# Reshaping a nanobody against the ribonuclease P protein

The target is the protein component of ribonuclease P from Alphaproteobacteria: MINKIRLRKDFINIQNNGNKNVCSSFIIQSYKNNSHNQPSRFGFTASKKVGGAVVRNKAKRRMRELVYSLKDRFKEFGYDYVLIARKNIVDKKFEDLKKDLNNTLKKMFP

The starting binder is a nanobody of 112 residues: EVQLVESGGGLVQAGGSLRLSCVASGIILSEGLTAWYRQPPGNERDWVATIKKSKIGYADSVKGRFTVSRDNAKNTLYLQMNSLEPEDTATYYCWDSRKDIWGQGTLVTVSS

Backbone model:
């Protein structure tokens, strides 16, 4: 995603003030920011609990691809989204991850 | 193949005007969200303006001075930049959210 969340303060703000939706393989934090006409931003994180550096990079890549596959389901403006990897994201079938994300987004944006 | 090609950059004195163009091929700009970004020397890319259908948005720093528009027949995005300031010096990029595609950029230098 082109409009990345880059500043640590922004990740902390989203963690503290955003909504949290938990799936088995990832967590989505969402925060409606005050920049109503700015394109939504995305951040991807994976802690050491997920694995070593290679595993964490694979997890981040899978989450980026997942978001891209359902890009039309995200709000295009005014949101900050952080996807946080959980340990089984690298092994779960992509089609199942896609289903989980789609269901989560339906709950977030009926 | 999707391509975005920016043009219209150059050297201009403060208070001047420039019009940037972004010609798209392989994608129809009127059907999606497109935007202008800029990267000042030594800094990160910043959002400038967005257009989707009739919805248009501007960063506070350019509001009232810049105007984004689109020519659907030419599949071209425009950025009219007026009352330019030295702080507007940057490489300007065209972007489409659907394909996450960037152009090569066009350099705008505003001298005082």
């Amino acid at each position: 995603m082109i409009n990345k969340i880059r500043l640590r303060k922004d990740f902390i703000n989203i963690q503290n003030n955003g909504n949290k939706n938990v799936c088995s393989s990832f967590i989505i934090q969402s925060y409606k920011n005050n920049s109503h006409n700015q394109p939504s931003r995305f951040g991807f994180t994976a802690s050491k609990k997920v694995g070593g550096a290679v595993v964490r990079n694979k997890a981040k890549r899978r989450m980026r691809e997942l978001v891209y596959s359902l890009k039309d389901r995200f709000k295009e403006f005014g949101y900050d989204y952080v996807l946080i990897a959980r340990k089984n994201i690298v092994d779960k079938k992509f089609e199942d991850l896609k289903k989980d994300l789609n269901n989560t987004l339906k709950k977030m944006f009926p | 193949e999707v391509q975005l090609v920016e043009s219209g950059g150059g050297l201009v004195q403060a208070g001047g005007s420039l019009r940037l163009s972004c010609v798209a091929s392989g994608i129809i700009l009127s059907e999606g969200l497109t935007a202008w970004y800029r990267q000042p020397p030594g800094n990160e890319r910043d959002w400038v303006a967005t257009i989707k259908k009739s919805k248009i948005g501007y960063a506070d720093s350019v509001k009232g001075r810049f105007t984004v528009s689109r020519d659907n027949a030419k599949n071209t995005l425009y950025l009219q930049m007026n009352s330019l300031e030295p702080e507007d010096t940057a490489t300007y990029y065209c972007w489409d959210s659907r394909k996450d595609i960037w152009g090569q950029g066009t350099l705008v230098t505003v001298s005082s």

The nanobody sits across several stretches of the target, mostly loops. Its CDR1 and CDR2 meet the target's Glu76 and Phe77, while CDR2, CDR3 and the framework share the loop from Asn37 to Pro39. CDR3 also reaches the N-terminal Met1 and Ile2, along with Tyr68 and Lys71 on a helix.

The structures and binding effects here all come from computer prediction, so they are plausible guesses and not measurements. Residues are numbered sequentially along each chain, with no antibody numbering scheme. Each variant is made from and compared with the reference, meaning the best design so far.

## W95F

Swapping the binder's Trp95 in CDR3 for phenylalanine is predicted to weaken binding. The tryptophan rests against the target's Pro39, a common pairing of an aromatic face with a proline ring. Phenylalanine is aromatic too, but the variant cannot be placed reliably on the target. The smaller ring may be insufficient with the rest of the interface as it stands.

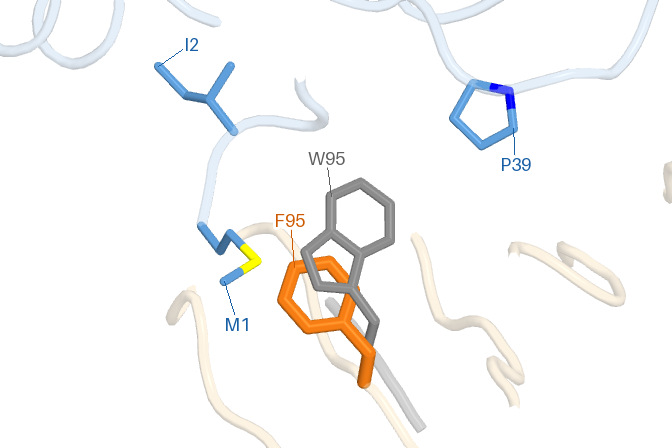
W95F beside the target's Met1, Ile2 and Pro39, with the old side chain gray, the new one orange and target residues blue. Here and below, any dashes link polar atoms that lie close in one sampled model; the text counts only contacts that most of the models share.

## G57E

With G57E in CDR2, predicted binding is greatly reduced. The binder's Gly57 only grazes the target's Asn37, and the glutamate version has no dependable binding position. Glycine may be useful here because it takes up so little room, whereas glutamate brings both bulk and charge.

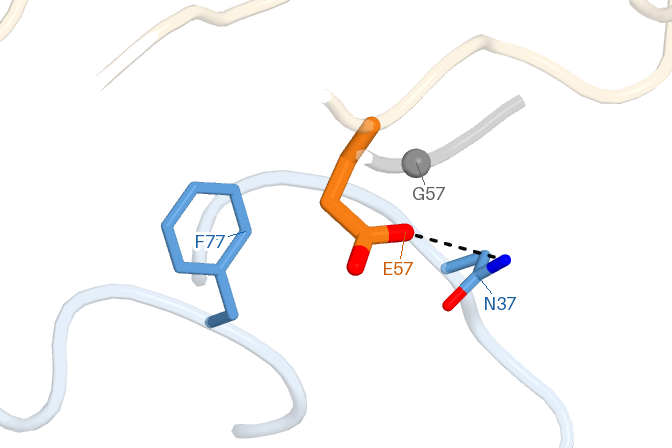
G57E with the target's Asn37 and Phe77.

## K52V

K52V, also in CDR2, is predicted to be harmful. The binder's Lys52 lies along the target's Glu76 and Phe77 and forms a salt bridge with the glutamate. Valine is short and nonpolar, so it probably cannot replace either the reach or the polar tip of lysine. How this variant would dock is unclear.

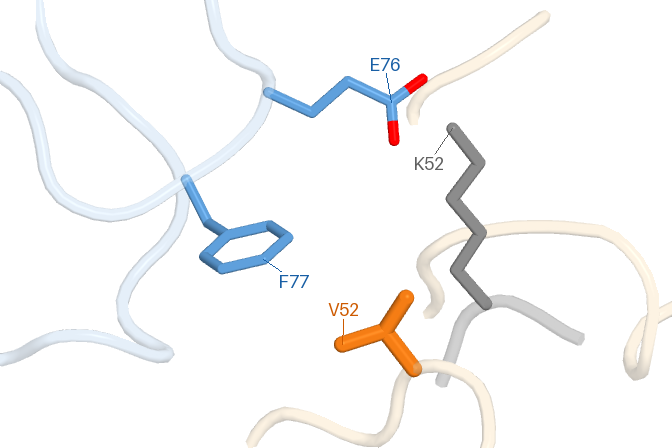
K52V next to the target's Glu76 and Phe77.

## R98Q

Predicted binding is essentially unchanged by R98Q in CDR3. The binder's Arg98 hydrogen-bonds to the target's Tyr68 through its backbone, while Gln98 makes no lasting contact. Neither that bond nor the positive charge seems to count for much, and the starting design remains the reference.

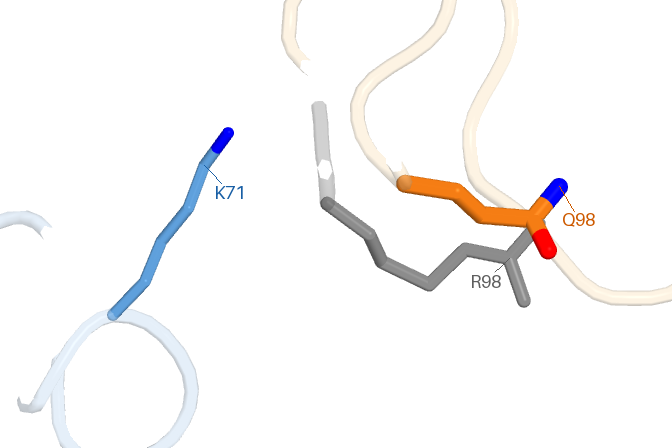
R98Q near the target's Lys71.

## L33R/K52Y

Together, L33R in CDR1 and K52Y in CDR2 are predicted to weaken binding. The binder's Leu33 and Lys52 both lean on the target's Glu76 and Phe77. Arginine could in principle take over the salt bridge that tyrosine gives up, but no convincing complex emerges. Either change, or both, could be responsible.

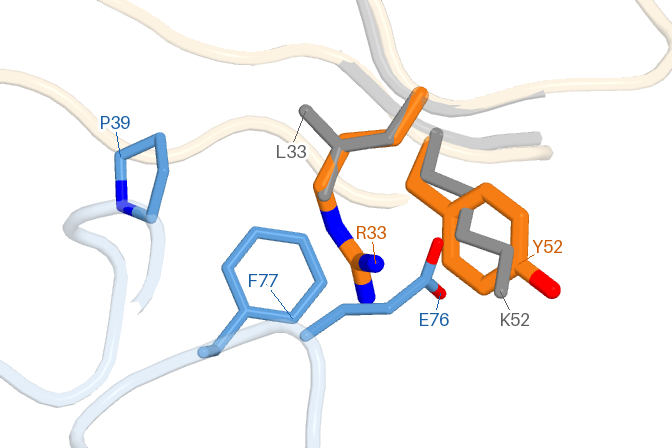
L33R/K52Y laid onto the reference pose, with the target's Pro39, Glu76 and Phe77.

## T50Y

Tyrosine in place of the binder's Thr50, in CDR2, reduces predicted binding. The threonine hydrogen-bonds to the backbone of the target's Asn37 and touches Phe77. Tyrosine also has a hydroxyl, but carries it much farther out on a rigid ring, which probably suits this close approach poorly. The variant's placement is uncertain.

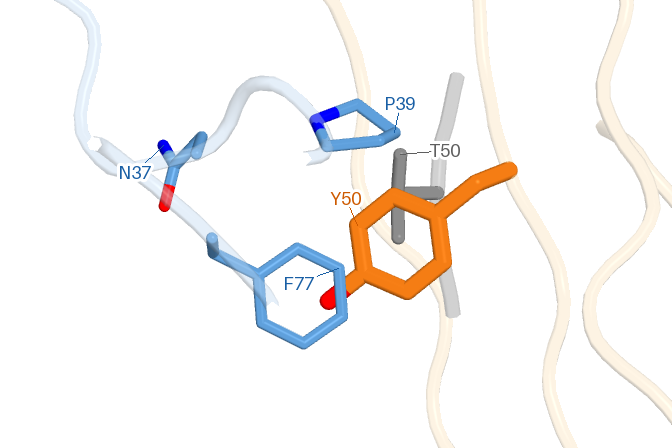
T50Y among the target's Asn37, Pro39 and Phe77.

## L33Y

L33Y is predicted to be harmful. The binder's Leu33 offers a medium-sized nonpolar surface to the target's Glu76 and Phe77. Tyrosine might seem a natural partner for both, with a hydroxyl for one and a ring for the other, yet the variant finds no settled position. The side chain may be too long.

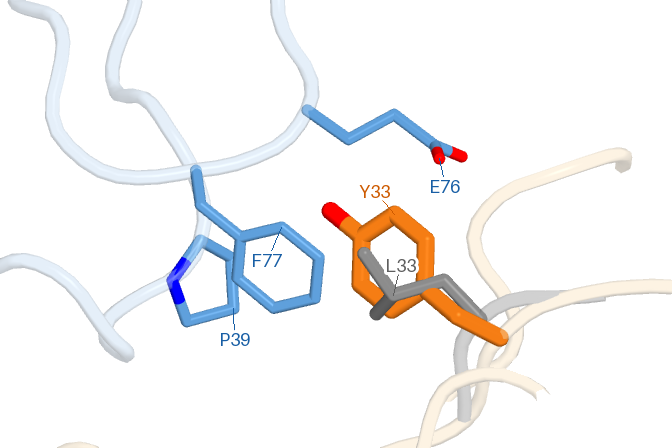
L33Y laid onto the reference pose, beside the target's Pro39, Glu76 and Phe77.

## L33Y/D100S

Combining L33Y with D100S in CDR3 also lowers predicted binding relative to the reference. The binder's Asp100 touches the target's Met1 and Ile2 and hydrogen-bonds to the Ile2 backbone. The variant's contacts cannot be read with confidence. Since L33Y is unfavorable alone, we learn only that serine at 100 does not rescue it.

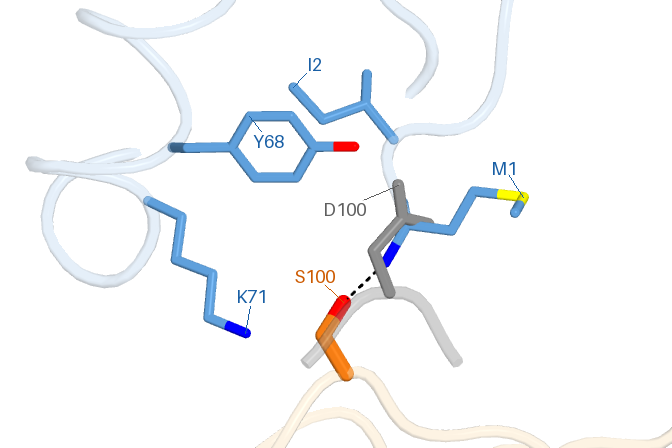
D100S with the target's Met1, Ile2, Tyr68 and Lys71.

## L33F

L33F is predicted to weaken binding. Phenylalanine keeps the nonpolar character that the binder's Leu33 presents to the target's Glu76 and Phe77, but again no trustworthy arrangement results. So tyrosine's hydroxyl is unlikely to be the whole problem, and a six-membered ring may fit badly here.

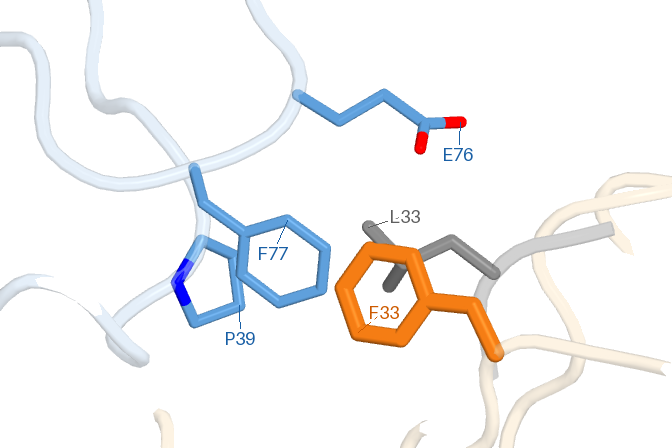
L33F beside the target's Pro39, Glu76 and Phe77.

## I56P

For I56P in CDR2, predicted binding is reduced. The binder's Ile56 merely brushes the target's Asn37, so lost contact explains little. Proline restricts the backbone and removes its amide hydrogen, which could distort CDR2, though the variant's docking is too uncertain to tell.

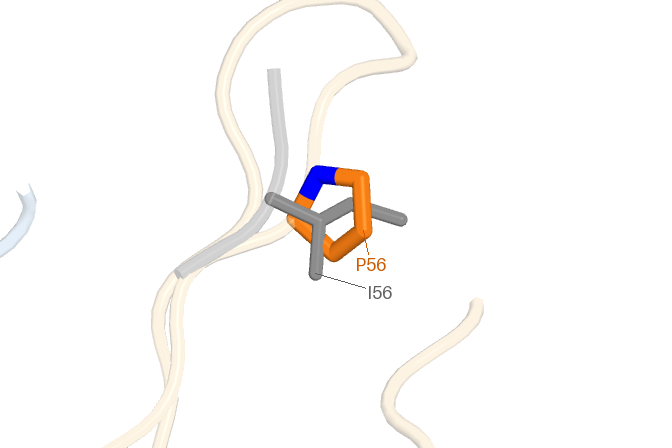
I56P laid onto the reference pose, with no target residue close enough to be drawn.

## L33A/K99I

The pair L33A/K99I is predicted to be harmful. Alanine removes most of the side chain that the binder's Leu33 sets against the target's Glu76 and Phe77, while Lys99 in CDR3 has only a glancing contact with the target's Tyr68. The trimmed leucine is a plausible cause, but the changes come together and yield no reliable complex. The reference is still the starting design.

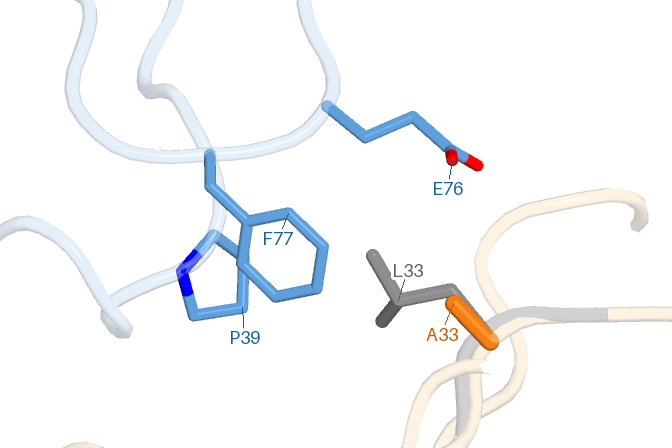
L33A laid onto the reference pose, with the target's Pro39, Glu76 and Phe77.

## G32S/D100W

Making G32S in CDR1 together with D100W in CDR3 improves predicted binding. The binder's position 32 has no persistent target contact as either glycine or serine. At 100, aspartate reaches only the target's Met1 and Ile2, but tryptophan nestles against Ile2, Phe42, Val67, Tyr68 and Lys71. The hydrogen bond to the Ile2 backbone gives way to a backbone-to-backbone bond with Met1.

That largely hydrophobic patch suits a broad indole ring better than a small charged group, making Trp100 the likelier source of the gain, although neither change is tried alone. Elsewhere, the binder's Ser97 trades its backbone bond to the target's Lys71 for a hydrogen bond to Glu76, and Lys52 stops lying against Glu76 while keeping the salt bridge. This variant becomes the reference.

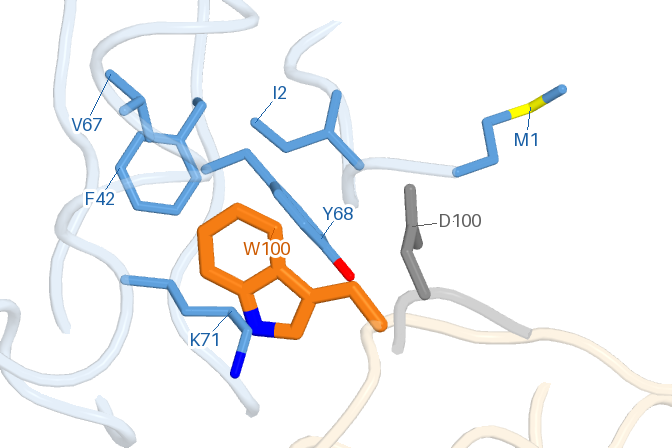
D100W with the target's Met1, Ile2, Phe42, Val67, Tyr68 and Lys71.

## L33H

On the new reference, L33H is predicted to strengthen binding. The binder's Leu33 at this point touches the target's Pro39, Glu76 and Phe77. Histidine lets go of Pro39, stays against the other two and adds a hydrogen bond to Glu76. Its compact, polar ring plausibly suits a spot where a carboxylate adjoins an aromatic side chain. The earlier changes at 33 were made on a different background, so the comparison with them is imperfect.

The neighbors adjust as well. The binder's Lys52 gives up its salt bridge with Glu76 and instead hydrogen-bonds to the target's Asn37 and the backbone of His36, while Ser97 settles against Glu76. L33H is carried forward.

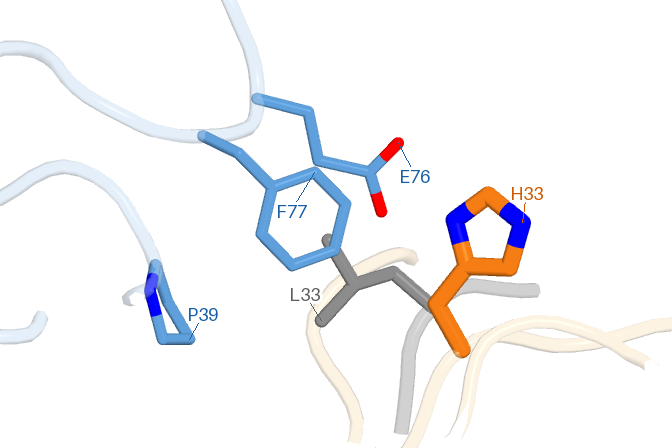
L33H beside the target's Pro39, Glu76 and Phe77.

## W95F on G32S/L33H/D100W

This time, W95F is predicted to be helpful. Tryptophan and phenylalanine at the binder's position 95 both touch the target's Asn3 and Pro39, so the differences lie around them. The binder's Ala35 and Ser97 now meet Pro39, Trp47 loses touch with it, and Glu44 gains contact with the target's Leu7.

The smaller ring may let the surfaces close differently around the proline, an advantage that perhaps depends on the support of Trp100 and His33. The same change is predicted to hurt the starting design, so a verdict on one background need not hold on another. Phe95 joins the reference.

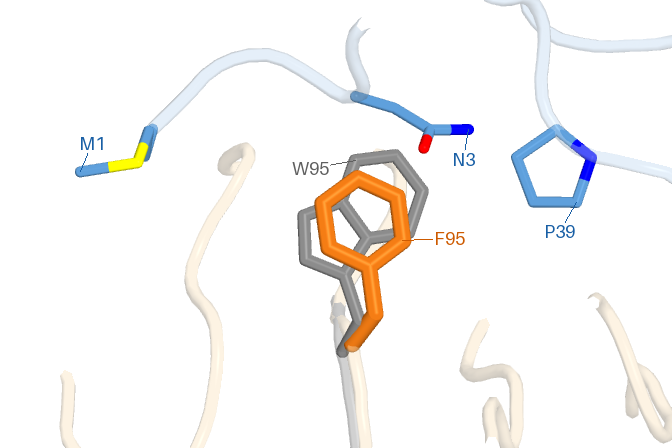
W95F with the target's Met1, Asn3 and Pro39.

## S97R

S97R in CDR3 is predicted to weaken binding sharply. The binder's Ser97 is tucked against the target's Pro39, Glu76 and Phe77, with a hydrogen bond to Glu76. Arginine has the right charge for a glutamate, but is probably far too large for this space, and the variant has no well-defined place on the target.

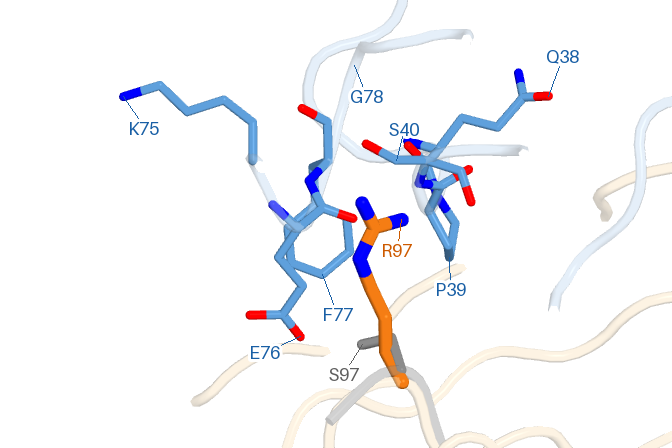
S97R laid onto the reference pose, among the target's Gln38, Pro39, Ser40, Lys75, Glu76, Phe77 and Gly78.

## R98Q on G32S/L33H/W95F/D100W

R98Q is again predicted to be harmless, with no clear gain. In this reference, the backbone of the binder's Arg98 hydrogen-bonds to the target's Lys71, whereas Gln98 only skims Lys71 and Glu76. The arginine side chain looks dispensable on both backgrounds, but the reference keeps it.

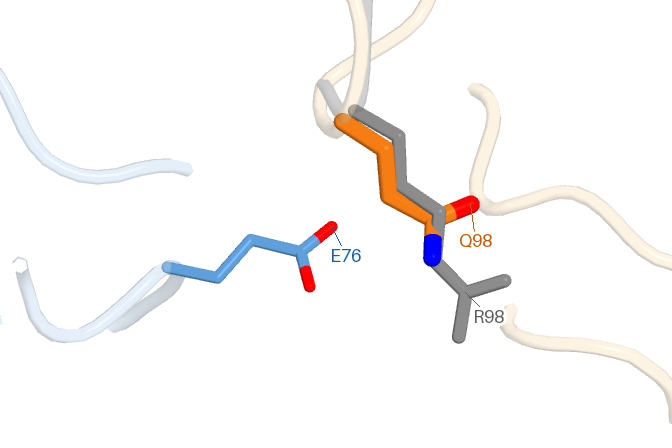
R98Q near the target's Glu76.

## T50E

With T50E, predicted binding falls steeply. The binder's Thr50 fits against the target's Asn37 and Phe77 and retains its hydrogen bond to the Asn37 backbone. Glutamate would likely push a longer, charged group into that snug spot, and no credible complex forms. Together with T50Y, this suggests a need for a small, neutral side chain.

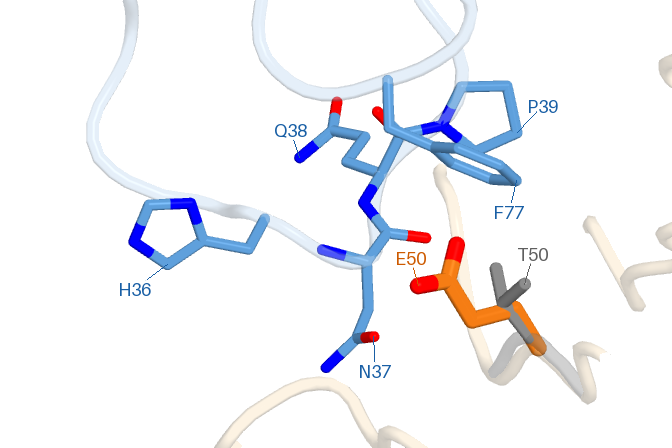
T50E laid onto the reference pose, with the target's His36, Asn37, Gln38, Pro39 and Phe77.

## R98N

R98N is predicted to be very harmful, and leaves the binder's position unresolved. The contacts do not explain this, since the binder's Arg98 bonds to the target's Lys71 through its backbone and glutamine is tolerated. Asparagine has different backbone preferences and might reshape CDR3, but that is speculation.

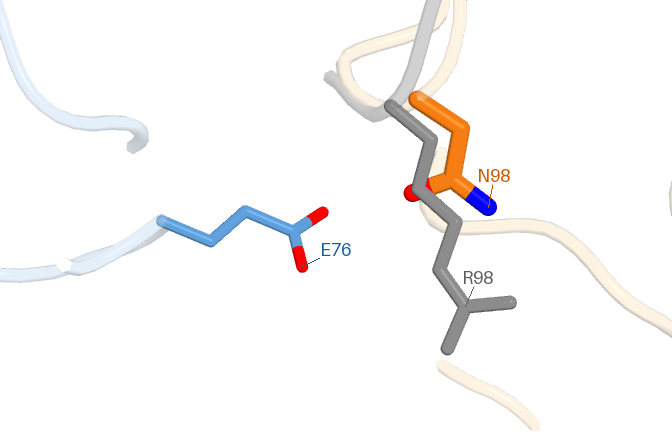
R98N laid onto the reference pose, near the target's Glu76.

## A35W

Replacing the binder's Ala35, at the end of CDR1, with tryptophan greatly reduces predicted binding. Alanine's methyl group already meets the target's Pro39, which probably leaves no room for an indole. The variant cannot be docked with any certainty.

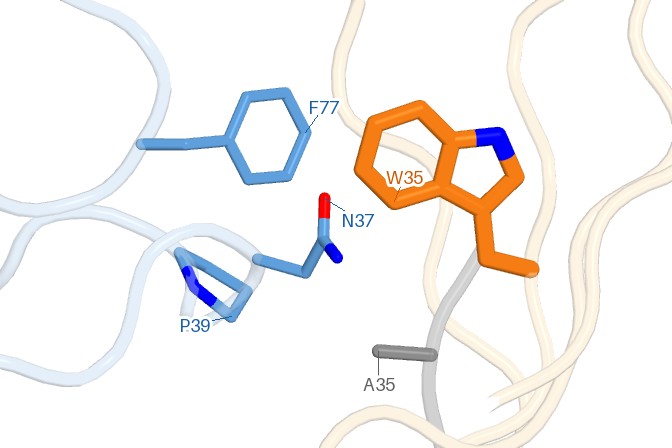
A35W among the target's Asn37, Pro39 and Phe77.

## The final design

The best design carries G32S/L33H/W95F/D100W. Its predicted binding is much better than that of the start, and its interface is modelled with confidence.

Its sequence is: EVQLVESGGGLVQAGGSLRLSCVASGIILSESHTAWYRQPPGNERDWVATIKKSKIGYADSVKGRFTVSRDNAKNTLYLQMNSLEPEDTATYYCFDSRKWIWGQGTLVTVSS

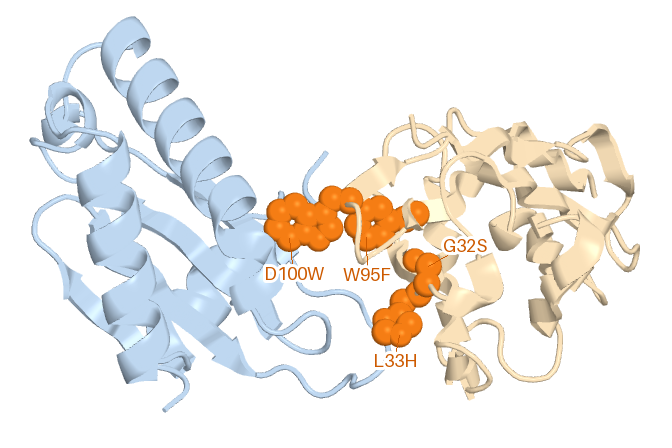
The whole final complex, with the target pale blue, the binder pale orange and the side chains that differ from the start as orange spheres.

## What this target wants from a binder

The predictions favor a large aromatic side chain at the binder's position 100, covering the target's Ile2, Phe42, Val67 and Tyr68, with the caveat that Trp100 arrived alongside Ser32. At the target's Glu76 and Phe77, they favor compact hydrogen-bonding residues, namely His33 and Ser97. Around the target's Pro39, the preferred fit is a small Ala35 and, once the other changes are present, Phe95.

Along the target's His36 and Asn37, the models favor keeping the binder's short Thr50 and long, polar Lys52. The framework also takes part, though it was never varied: Tyr37 hydrogen-bonds to the target's Asn3, Glu44 forms a salt bridge with Arg6, Trp47 lies against Asn37 and Gln38, and Trp102 bonds to the Met1 backbone.

The predictions argue against bulk at the binder's positions 35, 50 and 97, and against asparagine at 98, where arginine and glutamine do about equally well. On the starting background they also disfavor phenylalanine or tyrosine at 33, valine at 52, proline at 56 and glutamate at 57. Overall, they favor a big ring on the target's hydrophobic patch and small, closely fitted side chains between Pro39 and Phe77.